# A minibinder against a bacterial SCP domain

The binder covered a surface of a bacterial SCP domain-containing protein that ran from a pair of loop phenylalanines, across neighbouring helices, to a strand bearing a tryptophan. All complexes here were modeled, and the binding outcomes were predictions drawn from them, not measurements.

Target sequence: MLDLTNAARAQGRTCGATAYAAAPALTLNTQLGQAAQGHAADMAAQNYFSHTSKDGRTAGQRIAAAGYAYRTWGENIIAGQPTAQAAVDGWLKSEGHCKNIMNPNFRELGVGYAYKSGTEFGHYWVQNLGTR

Starting binder, 93 residues: DELEEFEKELEENVDPDTAKIIRKLVERFLKKAKNYDEEEKEKEMVKVIDKLYLLIFGSDVPPPEDPESKRKKYVSFAKFMAKFLKRLLKENQ

This is the structural model for those sequences.
């Protein structure tokens, strides 16, 4: 996920009608990763797909609860894609998700993935982006 | 057939894997809705529309400067999808 996200950021691209220059490479952050993995696991375990978790928390609240003192954050979610490449490709085709990936203000990345047979989508992906 | 044309149009606007996921989501809705009354159909349709929106457009950031623009985009999408799904229900009954 990190390498795929950074490969996308390394080139200028257009998200919808908005052109983005190449952005600096992201680095992994453990706290963003804990928030992302917790949300992916929760969506799979409880069979739902939403930015708002079942306990009522937003992405920012999950990120803060993991100890990440954000200046700002972003979250991309997608479900059903069986590989990280398919998830990133899906986000890049979507204007809002693409804008999150290409935002030059984000410096750190956390990734979450869960699979559970019998859920609506099976595969659940979470990408948390942040700046401190 | 109409689902195949819908998936083809989606592939012009989303990646092929997302288009297939959306098709499966719509197919499940159509199968379930055959056994529901009108109130249950509406409730289930709203759930499907929310998931479609998240798959196609959904990203999350701290509150933007113009949350009204974000709401209008959702409402426009939801109105379009509601008409489309209702048409599919009639044609598959």
């Amino acid at each position: 996920m990190l390498d795929l996200t950074n490969a996308a950021r390394a080139q200028g691209r257009t998200c919808g009608a908005t052109a983005y220059a190449a952005a600096p490479a992201l680095t992994l952050n453990t706290q963003l990763g804990q928030a992302a993995q917790g949300h992916a696991a929760d969506m799979a375990a409880q069979n739902y797909f939403s930015h708002t978790s079942k306990d009522g928390r937003t992405a920012g609240q999950r990120i803060a609860a993991a100890g990440y003192a954000y200046r700002t954050w972003g979250e991309n979610i997608i479900a059903g894609q069986p590989t990280a490449q398919a998830a990133v490709d899906g986000w890049l085709k979507s204007e809002g998700h693409c804008k999150n990936i290409m935002n030059p203000n984000f410096r750190e990345l956390g990734v979450g993935y869960a699979y559970k047979s019998g859920t609506e989508f099976g595969h659940y992906w979470v990408q948390n982006l942040g700046t401190r | 057939d109409e689902l195949e044309e819908f998936e083809k149009e989606l592939e012009e606007n989303v990646d092929p894997d997302t288009a297939k996921i959306i098709r499966k989501l719509v197919e499940r809705f159509l199968k379930k809705a055959k056994n529901y009354d009108e109130e249950e159909k509406e409730k289930e349709m709203v759930k499907v529309i929310d998931k479609l929106y998240l798959l196609i457009f959904g990203s999350d950031v701290p509150p933007p400067e113009d949350p009204e623009s974000k709401r209008k985009k959702y409402v426009s999408f939801a109105k379009f999808m509601a008409k489309f799904l209702k048409r599919l229900l009639k044609e598959n009954q």

Binder helices 2 and 3 lay against target Phe49, Glu120 and Phe121. The loop before helix 2 met target Asp89 and Gly90, and the loop after helix 3 passed target His97, Glu75 and Trp73. Below, residues belong to the binder unless assigned to the target.

## Helix 3 and the interface loops

Round 1 tried L54S/L55F/D60H. Both leucines had rested on target Phe49, while Asp60 lay against target His51 and Trp73 and paired backbones with target Glu75. The mutant was classified as strongly affinity-reducing in prediction. It could not be placed reliably, so any explanation, such as disrupted hydrophobic packing, remained a guess.

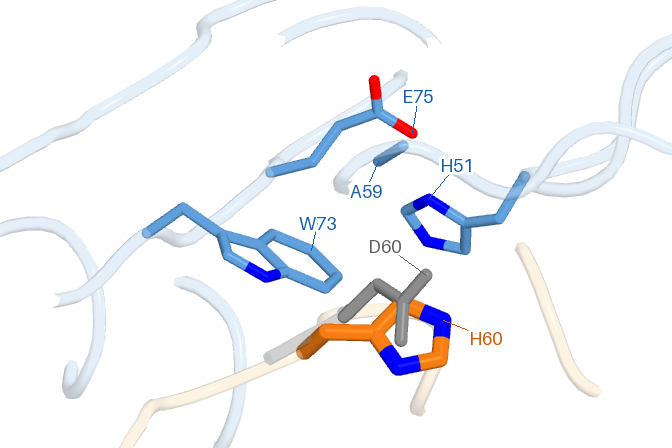
D60H near target His51, Trp73 and Glu75, with the old side chain gray, the new one orange and target residues blue. Throughout, dashed lines are the polar contacts of just the one model drawn; only those that persist from model to model count as bonds in the text.

Round 2 tried D15Q/D17Q. Asp15 had contacted target Asp89 and Gly90, and Asp17 had grazed target Ala86. Modeling suggested that the binder lost affinity. Both glutamines reached target Gln81, Gln15 through a hydrogen bond, while Ile21 lost contact with it. The new polar contacts may have displaced more useful packing.

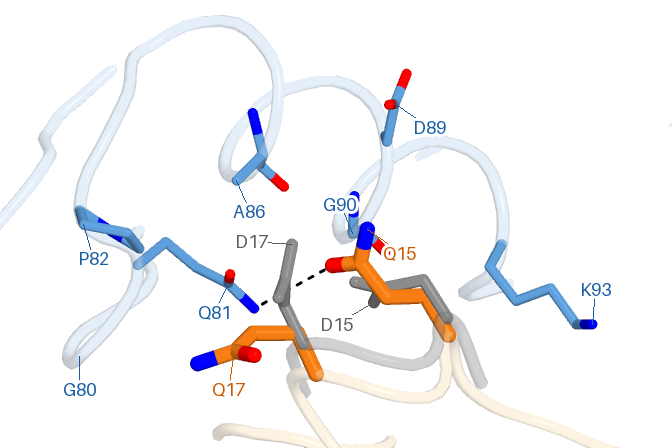
D15Q/D17Q near target Gln81, Ala86, Asp89 and Gly90.

Round 3 tried D15T/S59G. Asp15 had sat beside target Asp89, and Ser59 had touched target Gly96 and His97, hydrogen-bonding to the former's backbone. This binder was predicted to outperform the starting design and became the current lead. Thr15 met target Asp89 and Lys93, and the Gly59 backbone bonded to target His97. Glu11 gained a backbone hydrogen bond to target Lys93, and Arg28 a salt bridge to target Glu120. Reduced charge repulsion, a more pliable loop, or both could have helped.

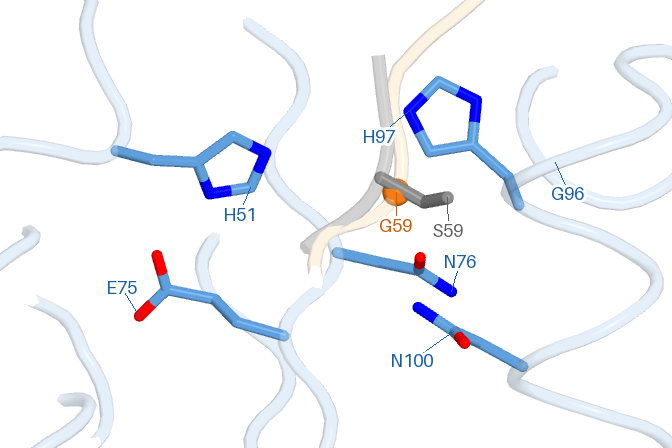
S59G near target Gly96, His97 and Asn100.

Round 4 tried D17H/L55A/D60Q. Asp17 had brushed target Gln81 and Ala86, Leu55 had covered target Phe49, and Asp60 had lain along the target strand. The predicted classification was strongly affinity-reducing. His17 bonded to the backbone of target Gly80 and Gln60 kept the aspartate's contacts, but Ala55 and Lys51 no longer reached target Phe49. Uncovering that ring was a plausible cost.

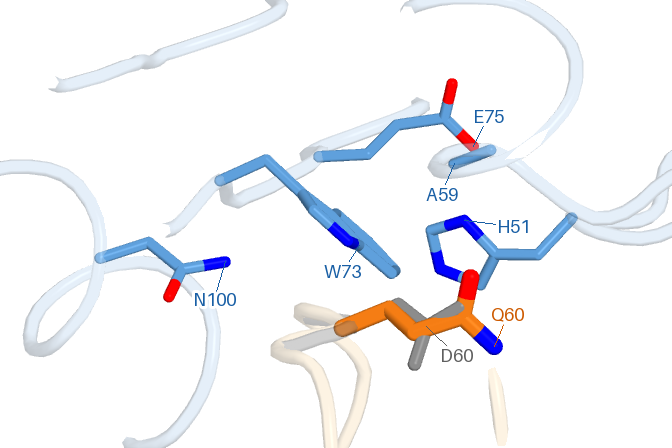
D60Q near target His51, Trp73 and Glu75.

Round 5 tried V14D/L54M/I56N/G58L. Val14 and Gly58 had made only glancing contacts, Leu54 had leaned on target Phe49, and the Ile56 backbone had bonded to target Ser94. Modeling suggested a large loss of affinity. No dependable complex emerged. Helix 3 may have needed its original hydrophobic shapes, or the following turn its glycine.

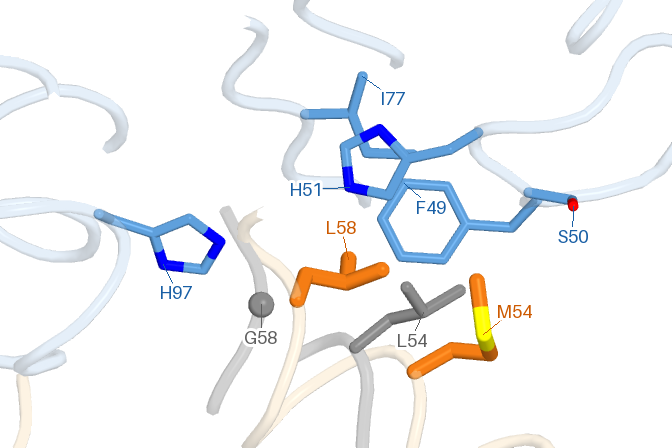
L54M/G58L near target Phe49, His51, Ile77 and His97.

## Helix 2 and the end of helix 3

Round 6 tried N13T/I21M/F57I. Ile21 had nestled against target Gly80, Gln81 and Phe121, while Asn13 and Phe57 skimmed the region around target Ser94. The variant was predicted to underperform the current lead. Ile57 made backbone hydrogen bonds to target Ser94 and Gly96, but Met21 lost target Gln81, Leu25 lost target Phe121, and Lys51 lost target Phe49. Looser packing apparently outweighed the added bonds.

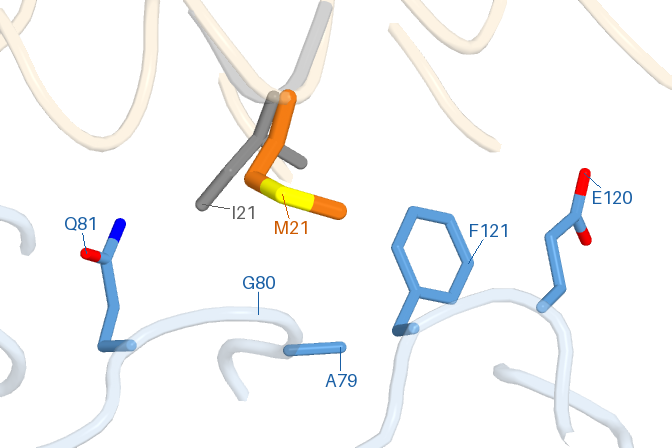
I21M near target Gly80, Gln81 and Phe121.

Round 7 tried N13Q/L55S/F57L/G58R. Of the old residues, only Leu55 had made a firm contact, with target Phe49. The computed classification was strongly affinity-reducing. The binder's position became uncertain. A small polar serine would cover an aromatic ring poorly, though the loss of Gly58 could also have mattered.

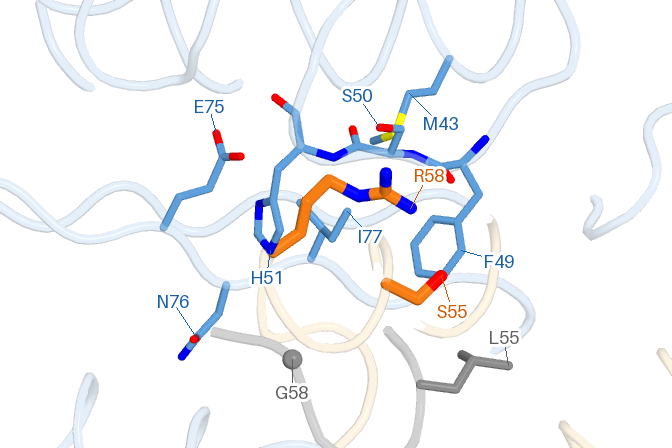
L55S/G58R laid onto the current lead's pose, near target Phe49, His51 and Glu75.

Round 8 tried T18D/I21S/F57T. Thr18 had hydrogen-bonded to target Gln81, Ile21 had lain between that residue and target Phe121, and Phe57 had made light contact around target Gly96. Modeling suggested that affinity fell sharply. No trustworthy arrangement was found, perhaps because helix 2 had given up both a well-placed hydroxyl and a hydrophobic anchor.

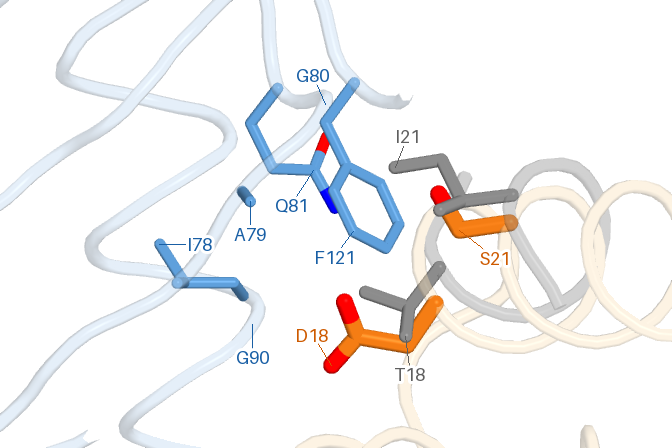
T18D/I21S laid onto the current lead's pose, near target Gly80, Gln81 and Phe121.

## The loops and their surroundings

Round 9 tried V14A/E65Q/S69K. Val14 had just reached target Lys93, and the other two residues had no lasting target contact. This binder was predicted to outperform the current lead and replaced it. Ala14 still only grazed target Lys93, and Gln65 and Lys69 stayed off the interface, so the contacts did not explain the gain.

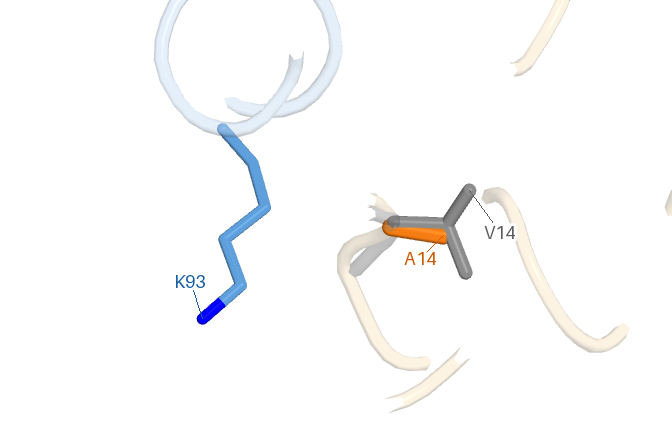
V14A beside target Lys93.

Round 10 tried G59K/P62V. The Gly59 backbone had bonded to target His97, and Pro62 had rested on target Trp73. The mutant was classed as affinity-reducing in the model. Lys59 moved to target His51 and Asn100, and Val62 kept the tryptophan contact, but Asp60 lost its packing against target His51 and Trp73. Replacing glycine and proline, which both have distinctive backbone preferences, probably reshaped the loop.

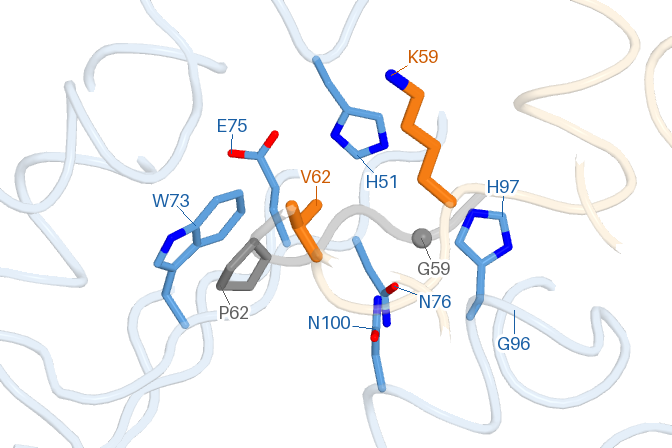
G59K/P62V near target His51, Trp73, His97 and Asn100.

Round 11 tried T15I/D60M. Thr15 had touched target Asp89 and Lys93. Asp60 had made backbone bonds to target Glu75 and Asn100, with its charge close to that glutamate. Modeling suggested that the binder lost much of its affinity. Met60 kept those bonds without the charge conflict, and Ile15 shifted toward target Gly90, but the Glu11 hydrogen bond and Arg28 salt bridge disappeared. Those losses may have contributed, or aspartate may have helped shape its own loop.

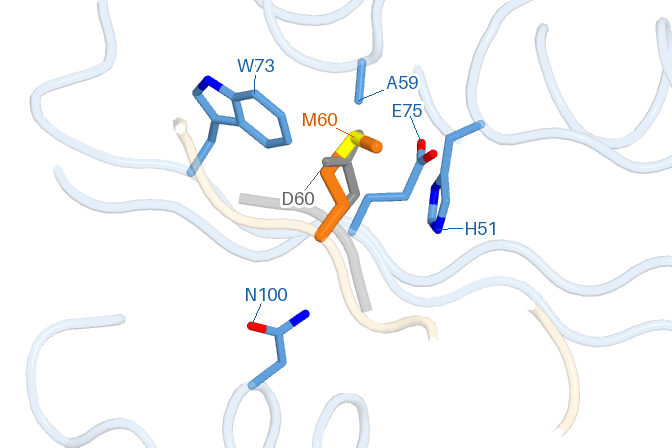
D60M near target His51, Trp73, Glu75 and Asn100.

## Around the target's phenylalanines

Round 12 tried N13D/L25I. Asn13 had brushed target Lys93 and Ser94, and Leu25 had pressed against target Phe121. The variant was expected to bind less well than the current lead. Both new residues kept the same partners, while Lys51 slipped off target Phe49. So small a change left the cause unclear.

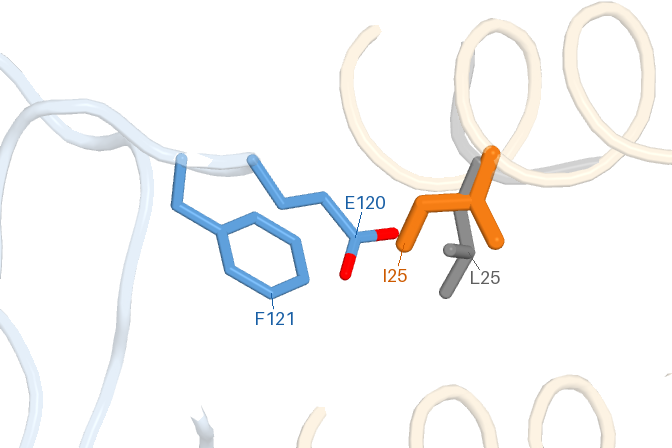
L25I near target Glu120 and Phe121.

Round 13 tried E12Q/I21G/K51I/L54K. Glu12 had grazed target Lys93. Ile21, Lys51 and Leu54 had together covered target Phe121 and Phe49, with Lys51 also salt-bridged to target Glu120. The predicted classification was strongly affinity-reducing. The complex had no well-defined geometry. Removing one hydrophobic side chain and putting a charge in place of another likely undermined the central patch.

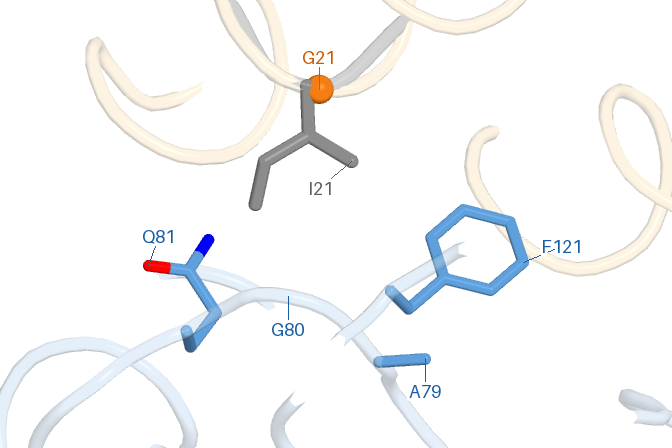
I21G laid onto the current lead's pose, near target Gly80, Gln81 and Phe121.

Round 14 tried D17E/L54I/V61N/K70M. Leu54 had contacted target Phe49 and, through its backbone, target His97. Asp17 and Val61 had been marginal, and Lys70 had no steady partner. Modeling suggested that the binder gained affinity, and it became the current lead. Ile54 added packing against target His51 and Ile77, and Asn61 hydrogen-bonded to target Asn100. Glu17 stayed peripheral and Met70 stayed clear. Isoleucine's branching and the new amide were the likeliest contributors, though neither was tested alone.

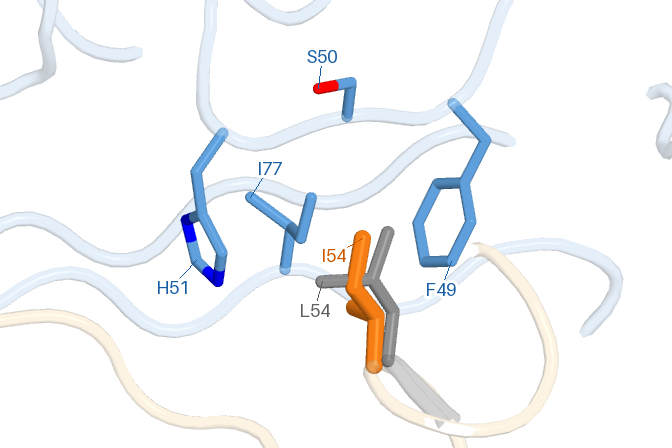
L54I near target Phe49, His51 and Ile77.

## Beside target Glu120

Round 15 tried R28V/G59H. Arg28 had held target Glu120 through packing, a salt bridge and a hydrogen bond to its backbone, while Gly59 had bonded to target His97. This binder was predicted to underperform the current lead. Val28 made no lasting contact, His59 only skimmed target His51, and Asp60 lost its bond to target Asn100. Valine lacked arginine's reach and charge, and a side chain at position 59 again seemed to disturb the loop.

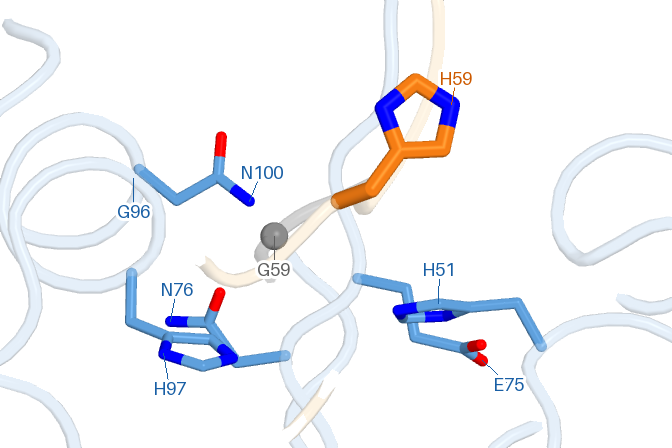
G59H near target His51, His97 and Asn100.

Round 16 tried K32R/K51S/D66E. Lys51 had touched target Phe49 and Phe121 and paired with target Glu120, whereas Lys32 and Asp66 had no regular partners. The computed classification was roughly affinity-neutral, and the current lead was kept. Ser51 hardly reached the rings, but Arg32 formed a salt bridge to target Glu120 and Leu55 spread onto target Ile78 and Phe121. These contacts may have compensated for the missing lysine.

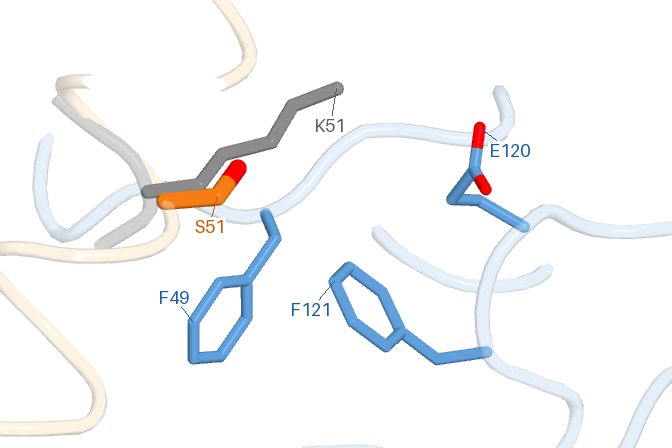
K51S near target Phe49, Glu120 and Phe121.

## The junction of helices 1 and 2

Round 17 tried E11Q/A14K/E17D/I56F. The backbones of Glu11 and Ile56 had bonded to target Lys93 and Ser94, respectively, while Ala14 and Glu17 sat at the rim. Modeling suggested a loss of affinity. Lys14 bonded to the backbone of target Lys93 and Phe56 preserved its predecessor's bond, but Gln11 came away and Arg28 lost its bond to the backbone of target Glu120. A more positive surface may have suited the target lysine poorly.

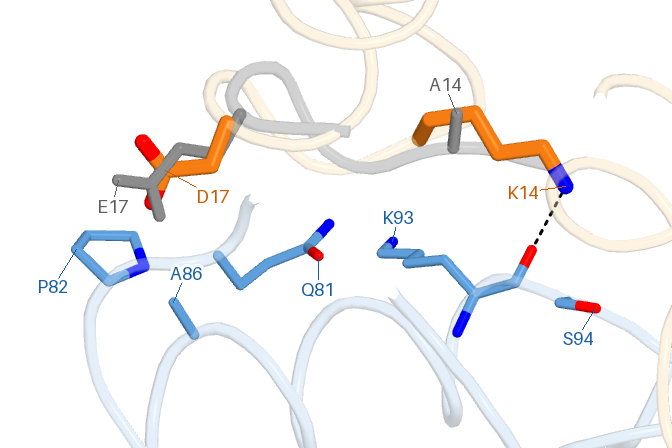
A14K/E17D near target Gln81, Ala86 and Lys93.

Round 18 tried E11K/E12K/A14V/I21L. The first three positions had bordered target Lys93, and Ile21 had contacted target Gly80, Gln81 and Phe121. The variant was predicted to fall far short of the current lead in binding. Lys11 lacked the earlier backbone bond, and Leu21 retained only target Gly80. Repulsion between lysines and leucine's different branching were both plausible causes.

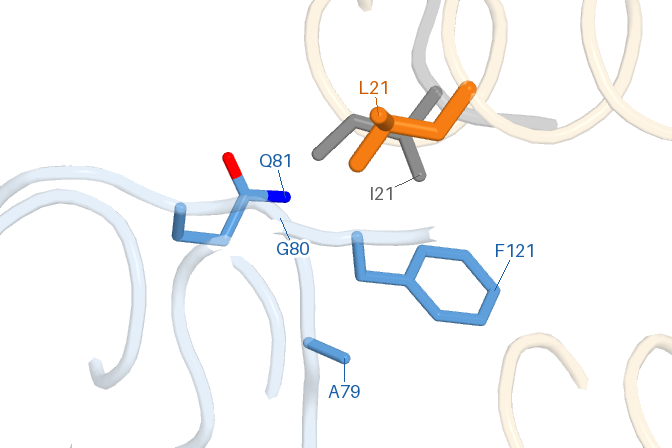
I21L near target Gly80, Gln81 and Phe121.

## The whole interface

The best design came from round 14 and carried V14A/D15T/D17E/L54I/S59G/V61N/E65Q/S69K/K70M. Its interface was modeled with confidence, and it was predicted to bind far better than the start.

Final sequence: DELEEFEKELEENATPETAKIIRKLVERFLKKAKNYDEEEKEKEMVKVIDKLYILIFGGDNPPPQDPEKMRKKYVSFAKFMAKFLKRLLKENQ

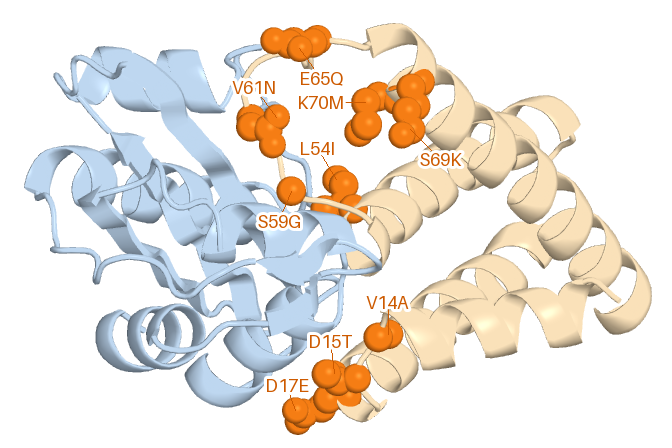
The final complex, with the target pale blue, the binder pale orange and side chains that differ from the start as orange spheres.

Because every round combined edits, preferences at single positions remained inferences. The predictions favored branched aliphatic side chains over target Phe49 and Phe121, supplied by Ile21, Leu25, Ile54 and Leu55. Around these they favored Thr18 bonding to target Gln81, a small neutral Thr15 beside target Asp89, and long basic side chains at target Glu120. Arg28 and Lys51 filled that last role, although Arg32 appeared able to stand in for the lysine. In the loop after helix 3, they favored a flexible Gly59, Asp60 along the target strand, a hydrogen-bonding Asn61 at target Asn100, and Pro62 against target Trp73.

The predictions argued against added positive charge near target Lys93, bulky residues in place of Gly58 or Gly59, and replacing Asp60 despite its acidic neighbour. They also disfavored small or polar side chains at positions 21, 54 and 55, where even hydrophobic replacements seemed to need a closely fitting shape.